Mutating a nanobody against an Actinoplanes anti-sigma factor antagonist

The starting design was a 126-residue nanobody that rested its CDR2 and CDR3 loops against a mostly helical surface of an anti-sigma factor antagonist from Actinoplanes. All structures and binding effects described here were computed, and none was measured.

Target sequence: MDQTALIDVELDRGHLPAALVVRISGELDFGTTPKVLSVIEGEPPAGSSMIVDLSEVGFCDSSALGVLILVQQATETVGGRTFLAGAQRQVSSALRVTSLDQLFVMCADVDAALHEIRTA

Starting nanobody: EVQLLESGGGLVQAGDSLRLSCAASGRTFSIKLTGWFRQAPGKEREFVAAIYPPIDFTYYADSVKGRFTISRDNAKNTVYLQMNSLKPEDTAIYYCAAAVGLTGGLLYSAANMDYWGQGTQVTVSS

Structure prediction before any mutation:
């Protein structure tokens, strides 16, 4: 069976000891959010912040926004903050109209988020 | 101001079901998050379930996941907690709570809730 993956999720731990970068590309919706949850299970480690790189995500539905809440709650439980990097127009609008942008630190890109963590 | 009134508590047998209601009145348009907490005798108040209606997001404590369901009737400004497969350890006073804003902290912490109901007693006998 030919699998056409419409979402890719990568973890990157190499930037800072207290930061985990989650890079997502594709559409984040009801059908693809299970893959994100599977990849981030048990993350982040104690004291680490999470940077979710959304720069290659053109669409999020309500299921996707729910996953972002779960990431934020898991990160707060271990004492970290959650950064959303590179959110495109549809995604940033969805966060704003649902008031969920108030749970996150919105950054232009991963480097901006890393800078914020480094100077905290 | 917002007022919250819980109802639906009672005495049941282990394995039974109950449905709690939380009716909101007053400035209900300001409510962003509604949740249920419970407090057993001699224990601290603990989170049970919460709902964030703008995206139909629900979240549950591990101890009730799969047995309890939180839901909302927007027309009645009422949040429900359906409690199935009740156990004696579910015995507690159940409180409805609401938050009018979101913060960057733990969303389901009792400290982040702005309004609380008076509570309704649920007792589950073995």
């Amino acid at each position: 069976m030919d699998q056409t993956a419409l979402i890719d999720v990568e973890l990157d731990r190499g930037h800072l000891p207290a930061a985990l970068v989650v890079r997502i590309s594709g559409e984040l919706d009801f059908g693809t959010t299970p893959k994100v949850l599977s990849v981030i299970e048990g993350e982040p480690p104690a004291g680490s912040s999470m940077i979710v790189d959304l720069s290659e995500v053109g669409f999020c539905d309500s299921s996707a926004l729910g996953v972002l809440i779960l990431v934020q709650q898991a990160t707060e439980t271990v004492g970290g903050r959650t950064f959303l990097a590179g959110a495109q127009r549809q995604v940033s609008s969805a966060l704003r109209v649902t008031s969920l942008d108030q749970l996150f630190v919105m950054c232009a890109d991963v480097d901006a988020a890393l800078h914020e963590i480094r100077t905290a | 101001e917002v007022q919250l009134l819980e109802s639906g508590g009672g005495l049941v047998q282990a394995g039974d079901s109950l449905r709690l209601s939380c009716a909101a009145s007053g400035r209900t348009f300001s409510i962003k998050l509604t949740g249920w907490f419970r407090q057993a005798p001699g224990k601290e108040r603990e989170f049970v379930a919460a709902i964030y209606p703008p995206i139909d997001f629900t979240y549950y404590a591990d101890s009730v996941k799969g047995r309890f369901t939180i839901s909302r009737d927007n027309a009645k400004n009422t949040v429900y907690l359906q409690m199935n497969s009740l156990k004696p350890e579910d015995t507690a006073i159940y409180y409805c709570a609401a938050a009018v804003g979101l913060t960057g902290g733990l969303l389901y912490s009792a400290a982040n809730m702005d309004y609380w109901g008076q509570g309704t007693q649920v007792t589950v006998s073995s």

Residues are numbered sequentially along each chain, not by an antibody scheme. In CDR2, Y52 hydrogen-bonded to the backbone of target T98 and touched target L100. I55 lay against target S62, L65, T98 and L100, F57 covered target G66, I69 and L70, and Y59 also met L70. In CDR3, L102 touched target L100 and L103, while residues 105 to 108 ran along target Q72, Q73 and E76. Each mutant was built on the working design, the best so far, and compared with it.

The first mutant, T34V with Y108F, was predicted to bind better. Position 34 in CDR1 made no steady target contact in either form, and the CDR3 ring at 108 leaned on target Q73 with or without its hydroxyl. Both mutations removed a polar group, but the contacts did not show which mattered. Both were kept.

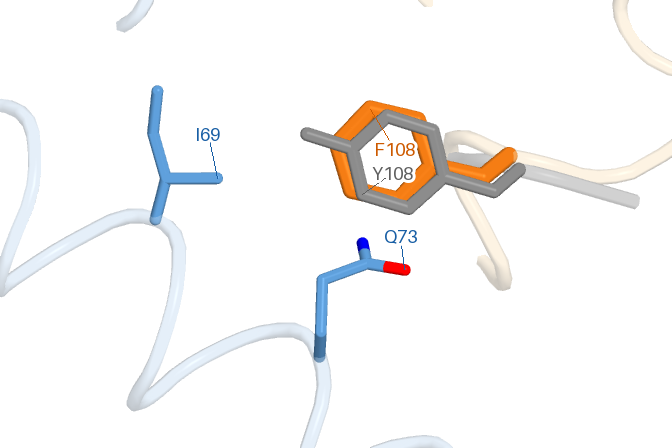
Y108F near target I69 and Q73, with the old side chain gray, the new one orange and target residues blue. Each close-up shows one of several predicted models, with close polar atoms joined by dashes; the discussion ignores those that don't recur across predictions.

With P54A in CDR2, predicted affinity was higher. Alanine touched target T98 as proline had, and binder K32 gained a contact with target S99. Removing the proline ring may have let the neighbouring loops settle closer. The mutation joined the working design.

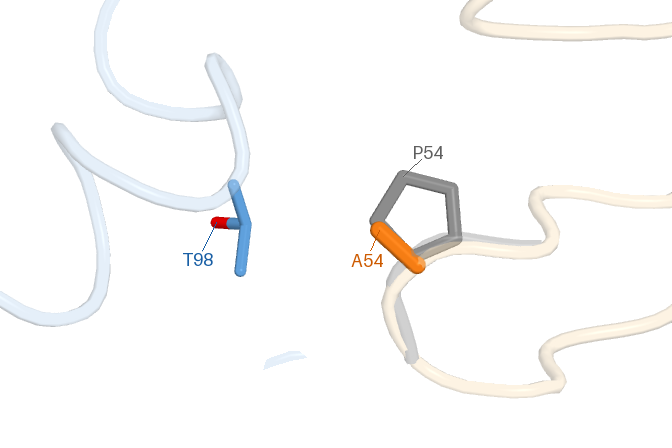
P54A beside target T98.

For G104S with L107A in CDR3, the prediction was a loss of affinity. Binder S104 formed a backbone hydrogen bond with target Q102, but A107 gave up leucine's backbone bond to target Q73 and only grazed target L103. Binder Y52 also lost its bond to target T98. The lost contacts plausibly outweighed the new one, and the pair was dropped.

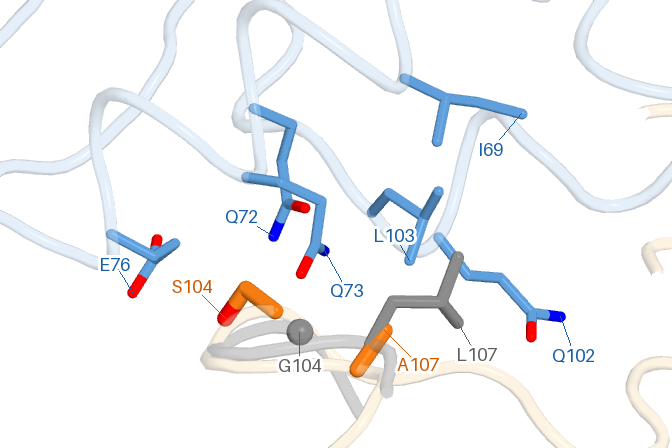
G104S and L107A among target Q72, Q73, Q102 and L103.

With A99I and G101E in CDR3, the modelled association improved. Neither new side chain touched the target steadily, while binder L102 gained a contact with target S99 and lost a backbone bond to target Q102. The contacts did not explain the gain, though an effect on loop shape was possible. Both were carried forward.

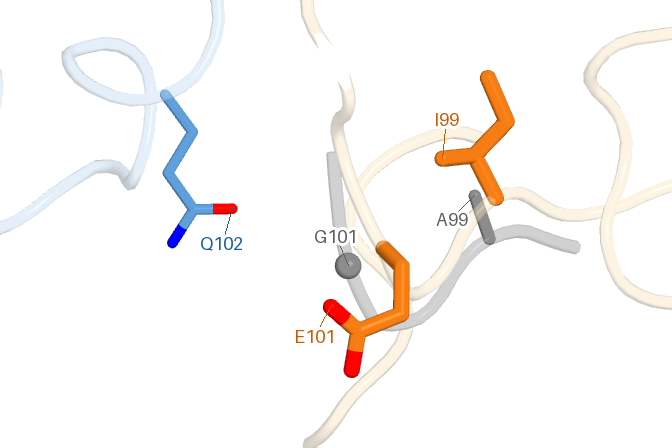
A99I and G101E, shown with target Q102.

For V34T with F108R, binding was expected to deteriorate. Position 34, restored to threonine, still made no steady contact. Arginine hydrogen-bonded to target T77 but gave up the ring's contact with target Q73, perhaps a poor exchange. Either mutation could have been responsible, and neither was kept.

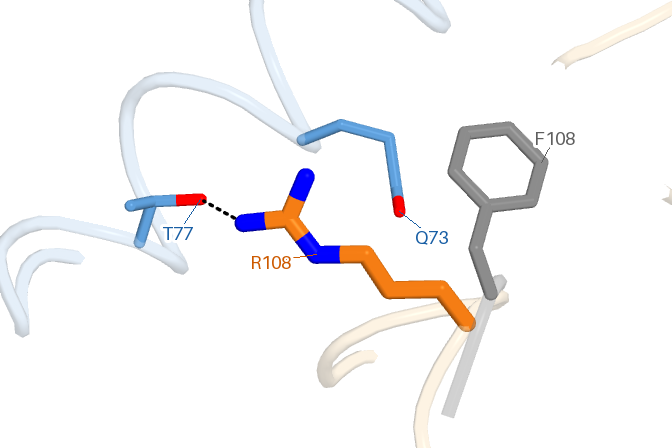
F108R near target Q73 and T77.

G104R left predicted binding about the same. Where glycine had only brushed the target, arginine lay against target L103 and V105 and hydrogen-bonded to the backbone of target F104. The cost of ordering a long, flexible side chain may have offset these contacts. Glycine stayed.

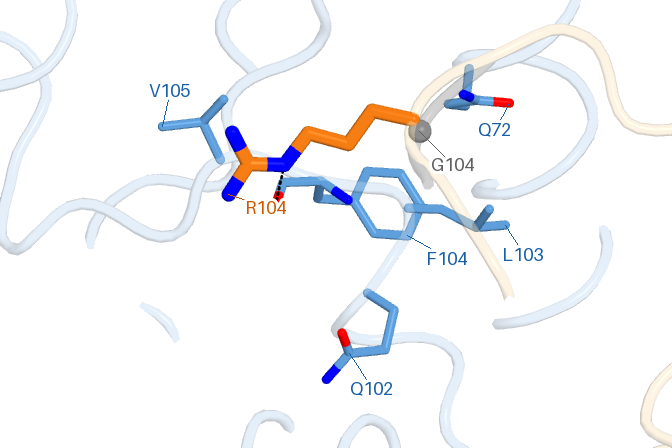
G104R beside target L103, F104 and V105.

The mutant combining F57H and L107Y was predicted to bind far worse. The smaller, more polar histidine kept target G66 but lost I69 and L70. Tyrosine held the backbone bond to target Q73 and traded target L103 for I69, while binder Y52 lost its hydrogen bond. Poorer cover of the hydrophobic helix face was a likely cause, and the pair was discarded.

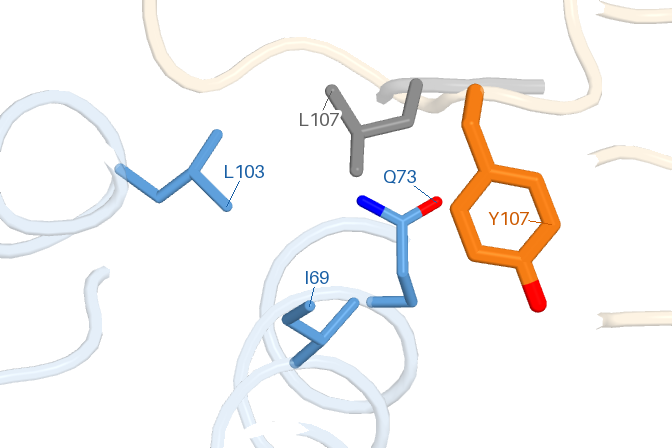
L107Y near target I69, Q73 and L103.

With F57I and L106T, predicted affinity was far lower. Isoleucine touched target S62 instead of G66, I69 and L70, and binder Y52, A54 and I55 each lost a contact. T106 left target E76 but gained backbone bonds to target Q72 and Q73 and a contact with target L103. These gains apparently could not make up for the losses, so neither mutation stayed.

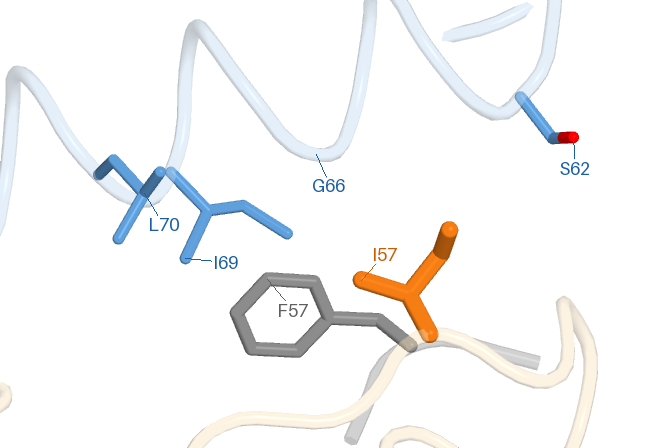
F57I with target S62, G66, I69 and L70.

For I55L with F57V, the prediction was a large loss of affinity. L55 kept target L65 and T98 but lost S62 and L100, and V57 reached only target S62. Binder Y52 and Y59 moved onto target I69 without rescuing the mutant, suggesting that shape mattered here as well as hydrophobicity. The working design stood.

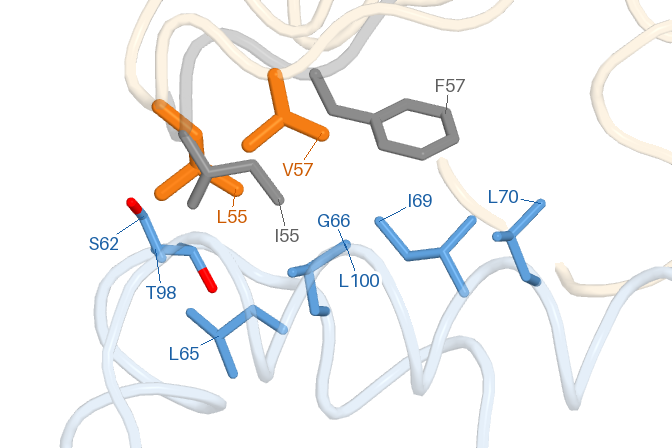
I55L and F57V among target S62, L65, G66, I69, L70, T98 and L100.

With A54P and L107F, the modelled association weakened. Proline still touched target T98, and F107 kept all of leucine's contacts while adding target I69. The contacts offered no explanation, but A54P undid an earlier gain, so the phenylalanine was not necessarily at fault. Both were set aside.

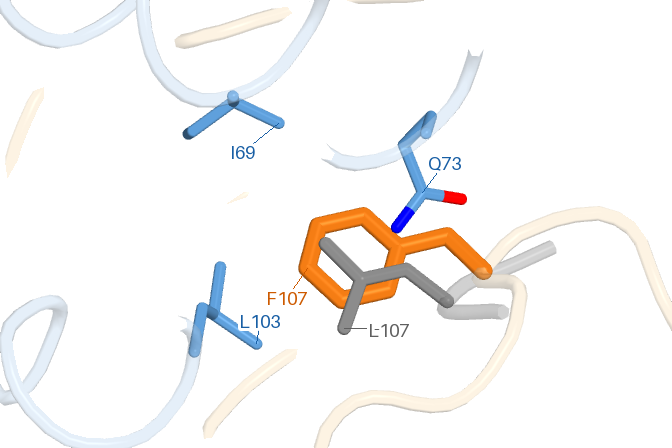
L107F against target I69, Q73 and L103.

For Y52I with G104Q, binding was expected to persist about unchanged. I52 kept target L100 but lost the hydrogen bond to target T98, while Q104 touched target L103 and bonded to the backbone of target F104. The effects may have cancelled, or both may have been small. Neither was adopted.

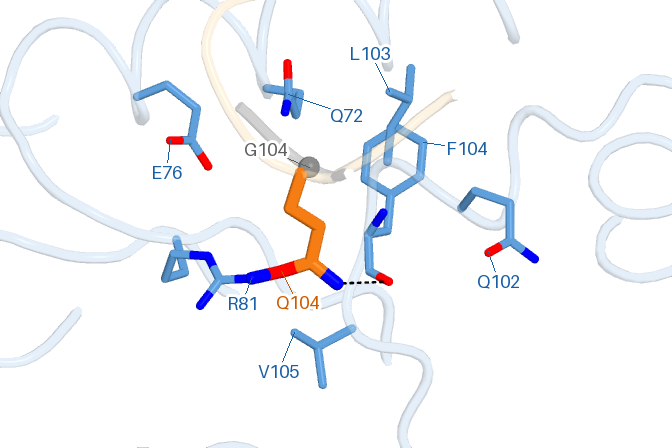
G104Q near target Q102, L103 and F104.

G104W with L107S made the nanobody a far weaker binder in the prediction. Tryptophan reached target R81 and V105, but serine lost target L103 and the backbone bond to target Q73. Binder Y52 and L102 lost contacts too. As with alanine, a small residue at 107 probably left a gap, although the bulky tryptophan may have contributed. The pair was rejected.

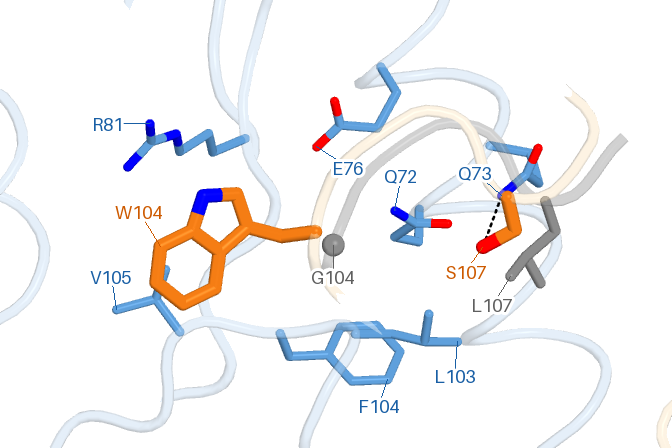
G104W and L107S among target Q73, R81, L103 and V105.

T103R in CDR3 made no clear difference to predicted binding. Threonine had skimmed target Q102, and arginine only skimmed target Q102 and L103, suggesting a peripheral position. Binder G105 gained a backbone bond to target E76 without evident benefit, and threonine stayed.

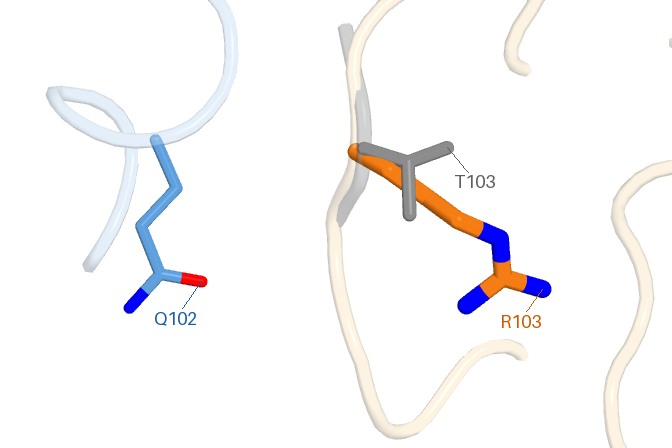
T103R beside target Q102.

With F108Y, predicted affinity was lower. Both rings leaned on target Q73, so the hydroxyl may have been partly shielded from water without finding a partner. This lone reversal indicated that phenylalanine had contributed to the first mutant's gain, and it was retained.

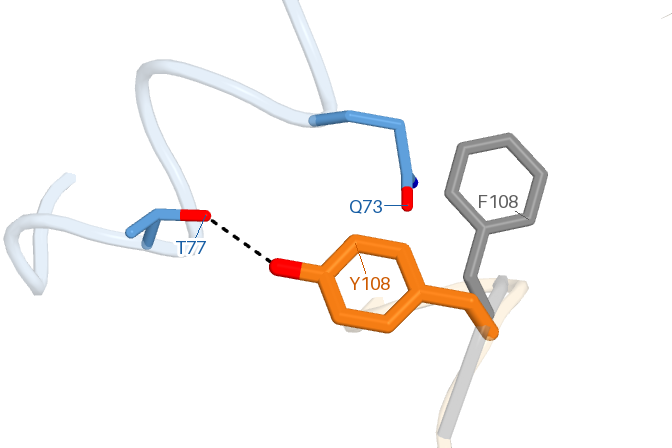
F108Y near target Q73 and T77.

For G105N with F108K, the predicted outcome was a large loss. Asparagine forfeited glycine's backbone bonds to target Q72 and Q73, perhaps because a side chain kept the loop from approaching the helix. Lysine made only glancing contact with target Q73 and T77. Neither was kept.

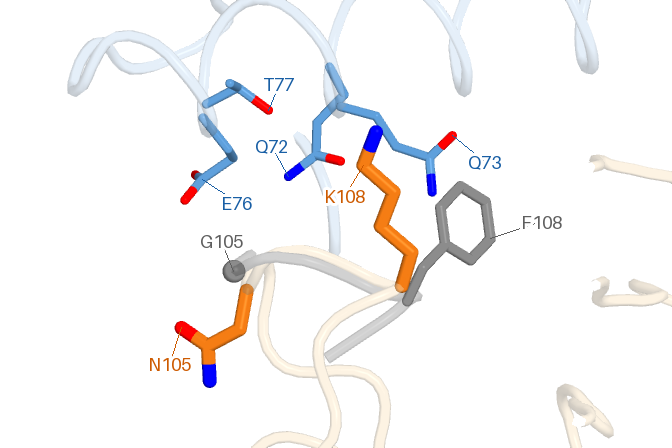
G105N and F108K along target Q72, Q73, E76 and T77.

With L106V and F108Y, the modelled association deteriorated sharply. The new residues still met target E76 and Q73 respectively, but binder Y52 lost its bond to target T98. The drop exceeded that for F108Y alone, suggesting that the shorter, branched valine added a penalty. Both were dropped.

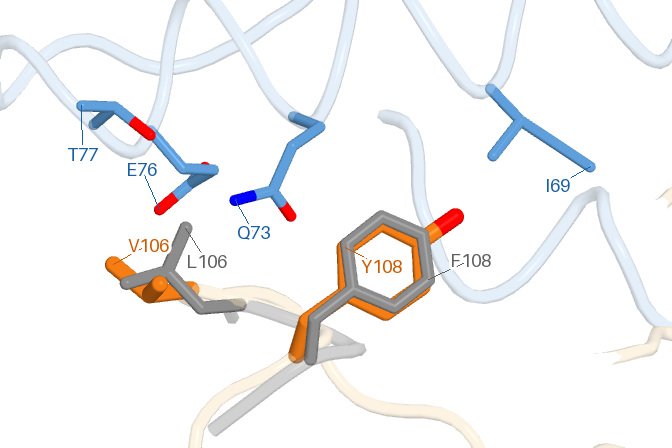
L106V and F108Y near target Q73, E76 and T77.

For F57E with F108H, binding was expected to be far weaker. Glutamate kept only target G66, bringing a charge to a hydrophobic patch, and histidine scarcely reached target Q73. Binder Y52 lost its hydrogen bond, and binder L107 lost target L103. Losing both nonpolar rings probably explained the decline, and the working design remained.

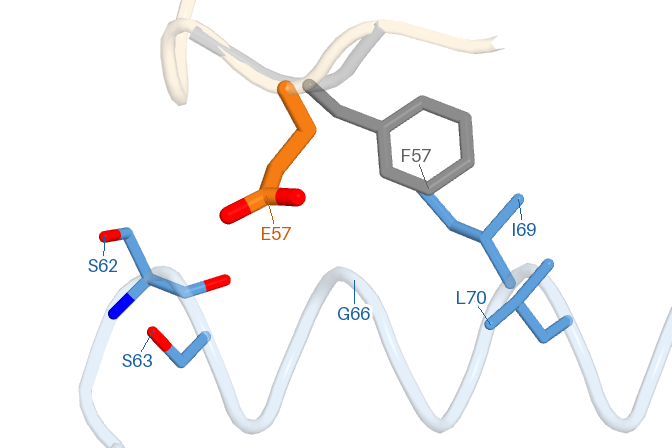
F57E with target S62, G66, I69 and L70.

The best design overall carried T34V, P54A, A99I, G101E and Y108F. It was predicted to bind far better than the start, with a confidently modelled interface.

Final nanobody: EVQLLESGGGLVQAGDSLRLSCAASGRTFSIKLVGWFRQAPGKEREFVAAIYPAIDFTYYADSVKGRFTISRDNAKNTVYLQMNSLKPEDTAIYYCAAIVELTGGLLFSAANMDYWGQGTQVTVSS

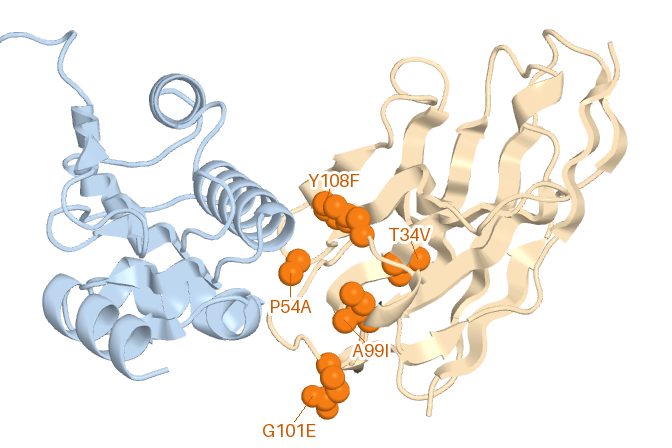
The final complex, with the target pale blue, the nanobody pale orange and side chains that differ from the start as orange spheres.

In CDR2, the predictions favored well-fitted hydrophobic side chains: I55 against target L65, T98 and L100, and F57 across target G66, I69 and L70, flanked by Y52 and Y59. Every mutant that replaced F57 fared far worse, though each carried a second mutation. Alanine was preferred to proline at 54.

In CDR3, they favored G105 and L107 offering backbone hydrogen bonds to the target's Q72 and Q73 stretch, leucine at 106, and phenylalanine at 108 against target Q73. Binder L102 and L107 together covered target L103. Arginine at 103 or 104 was tolerated without benefit, while V34, I99 and E101 came with predicted gains despite making no steady contact. The changes to avoid, judging mostly from paired mutations, were smaller or polar residues at 57, small ones at 107, valine at 106, asparagine at 105, and polar or charged groups at 108.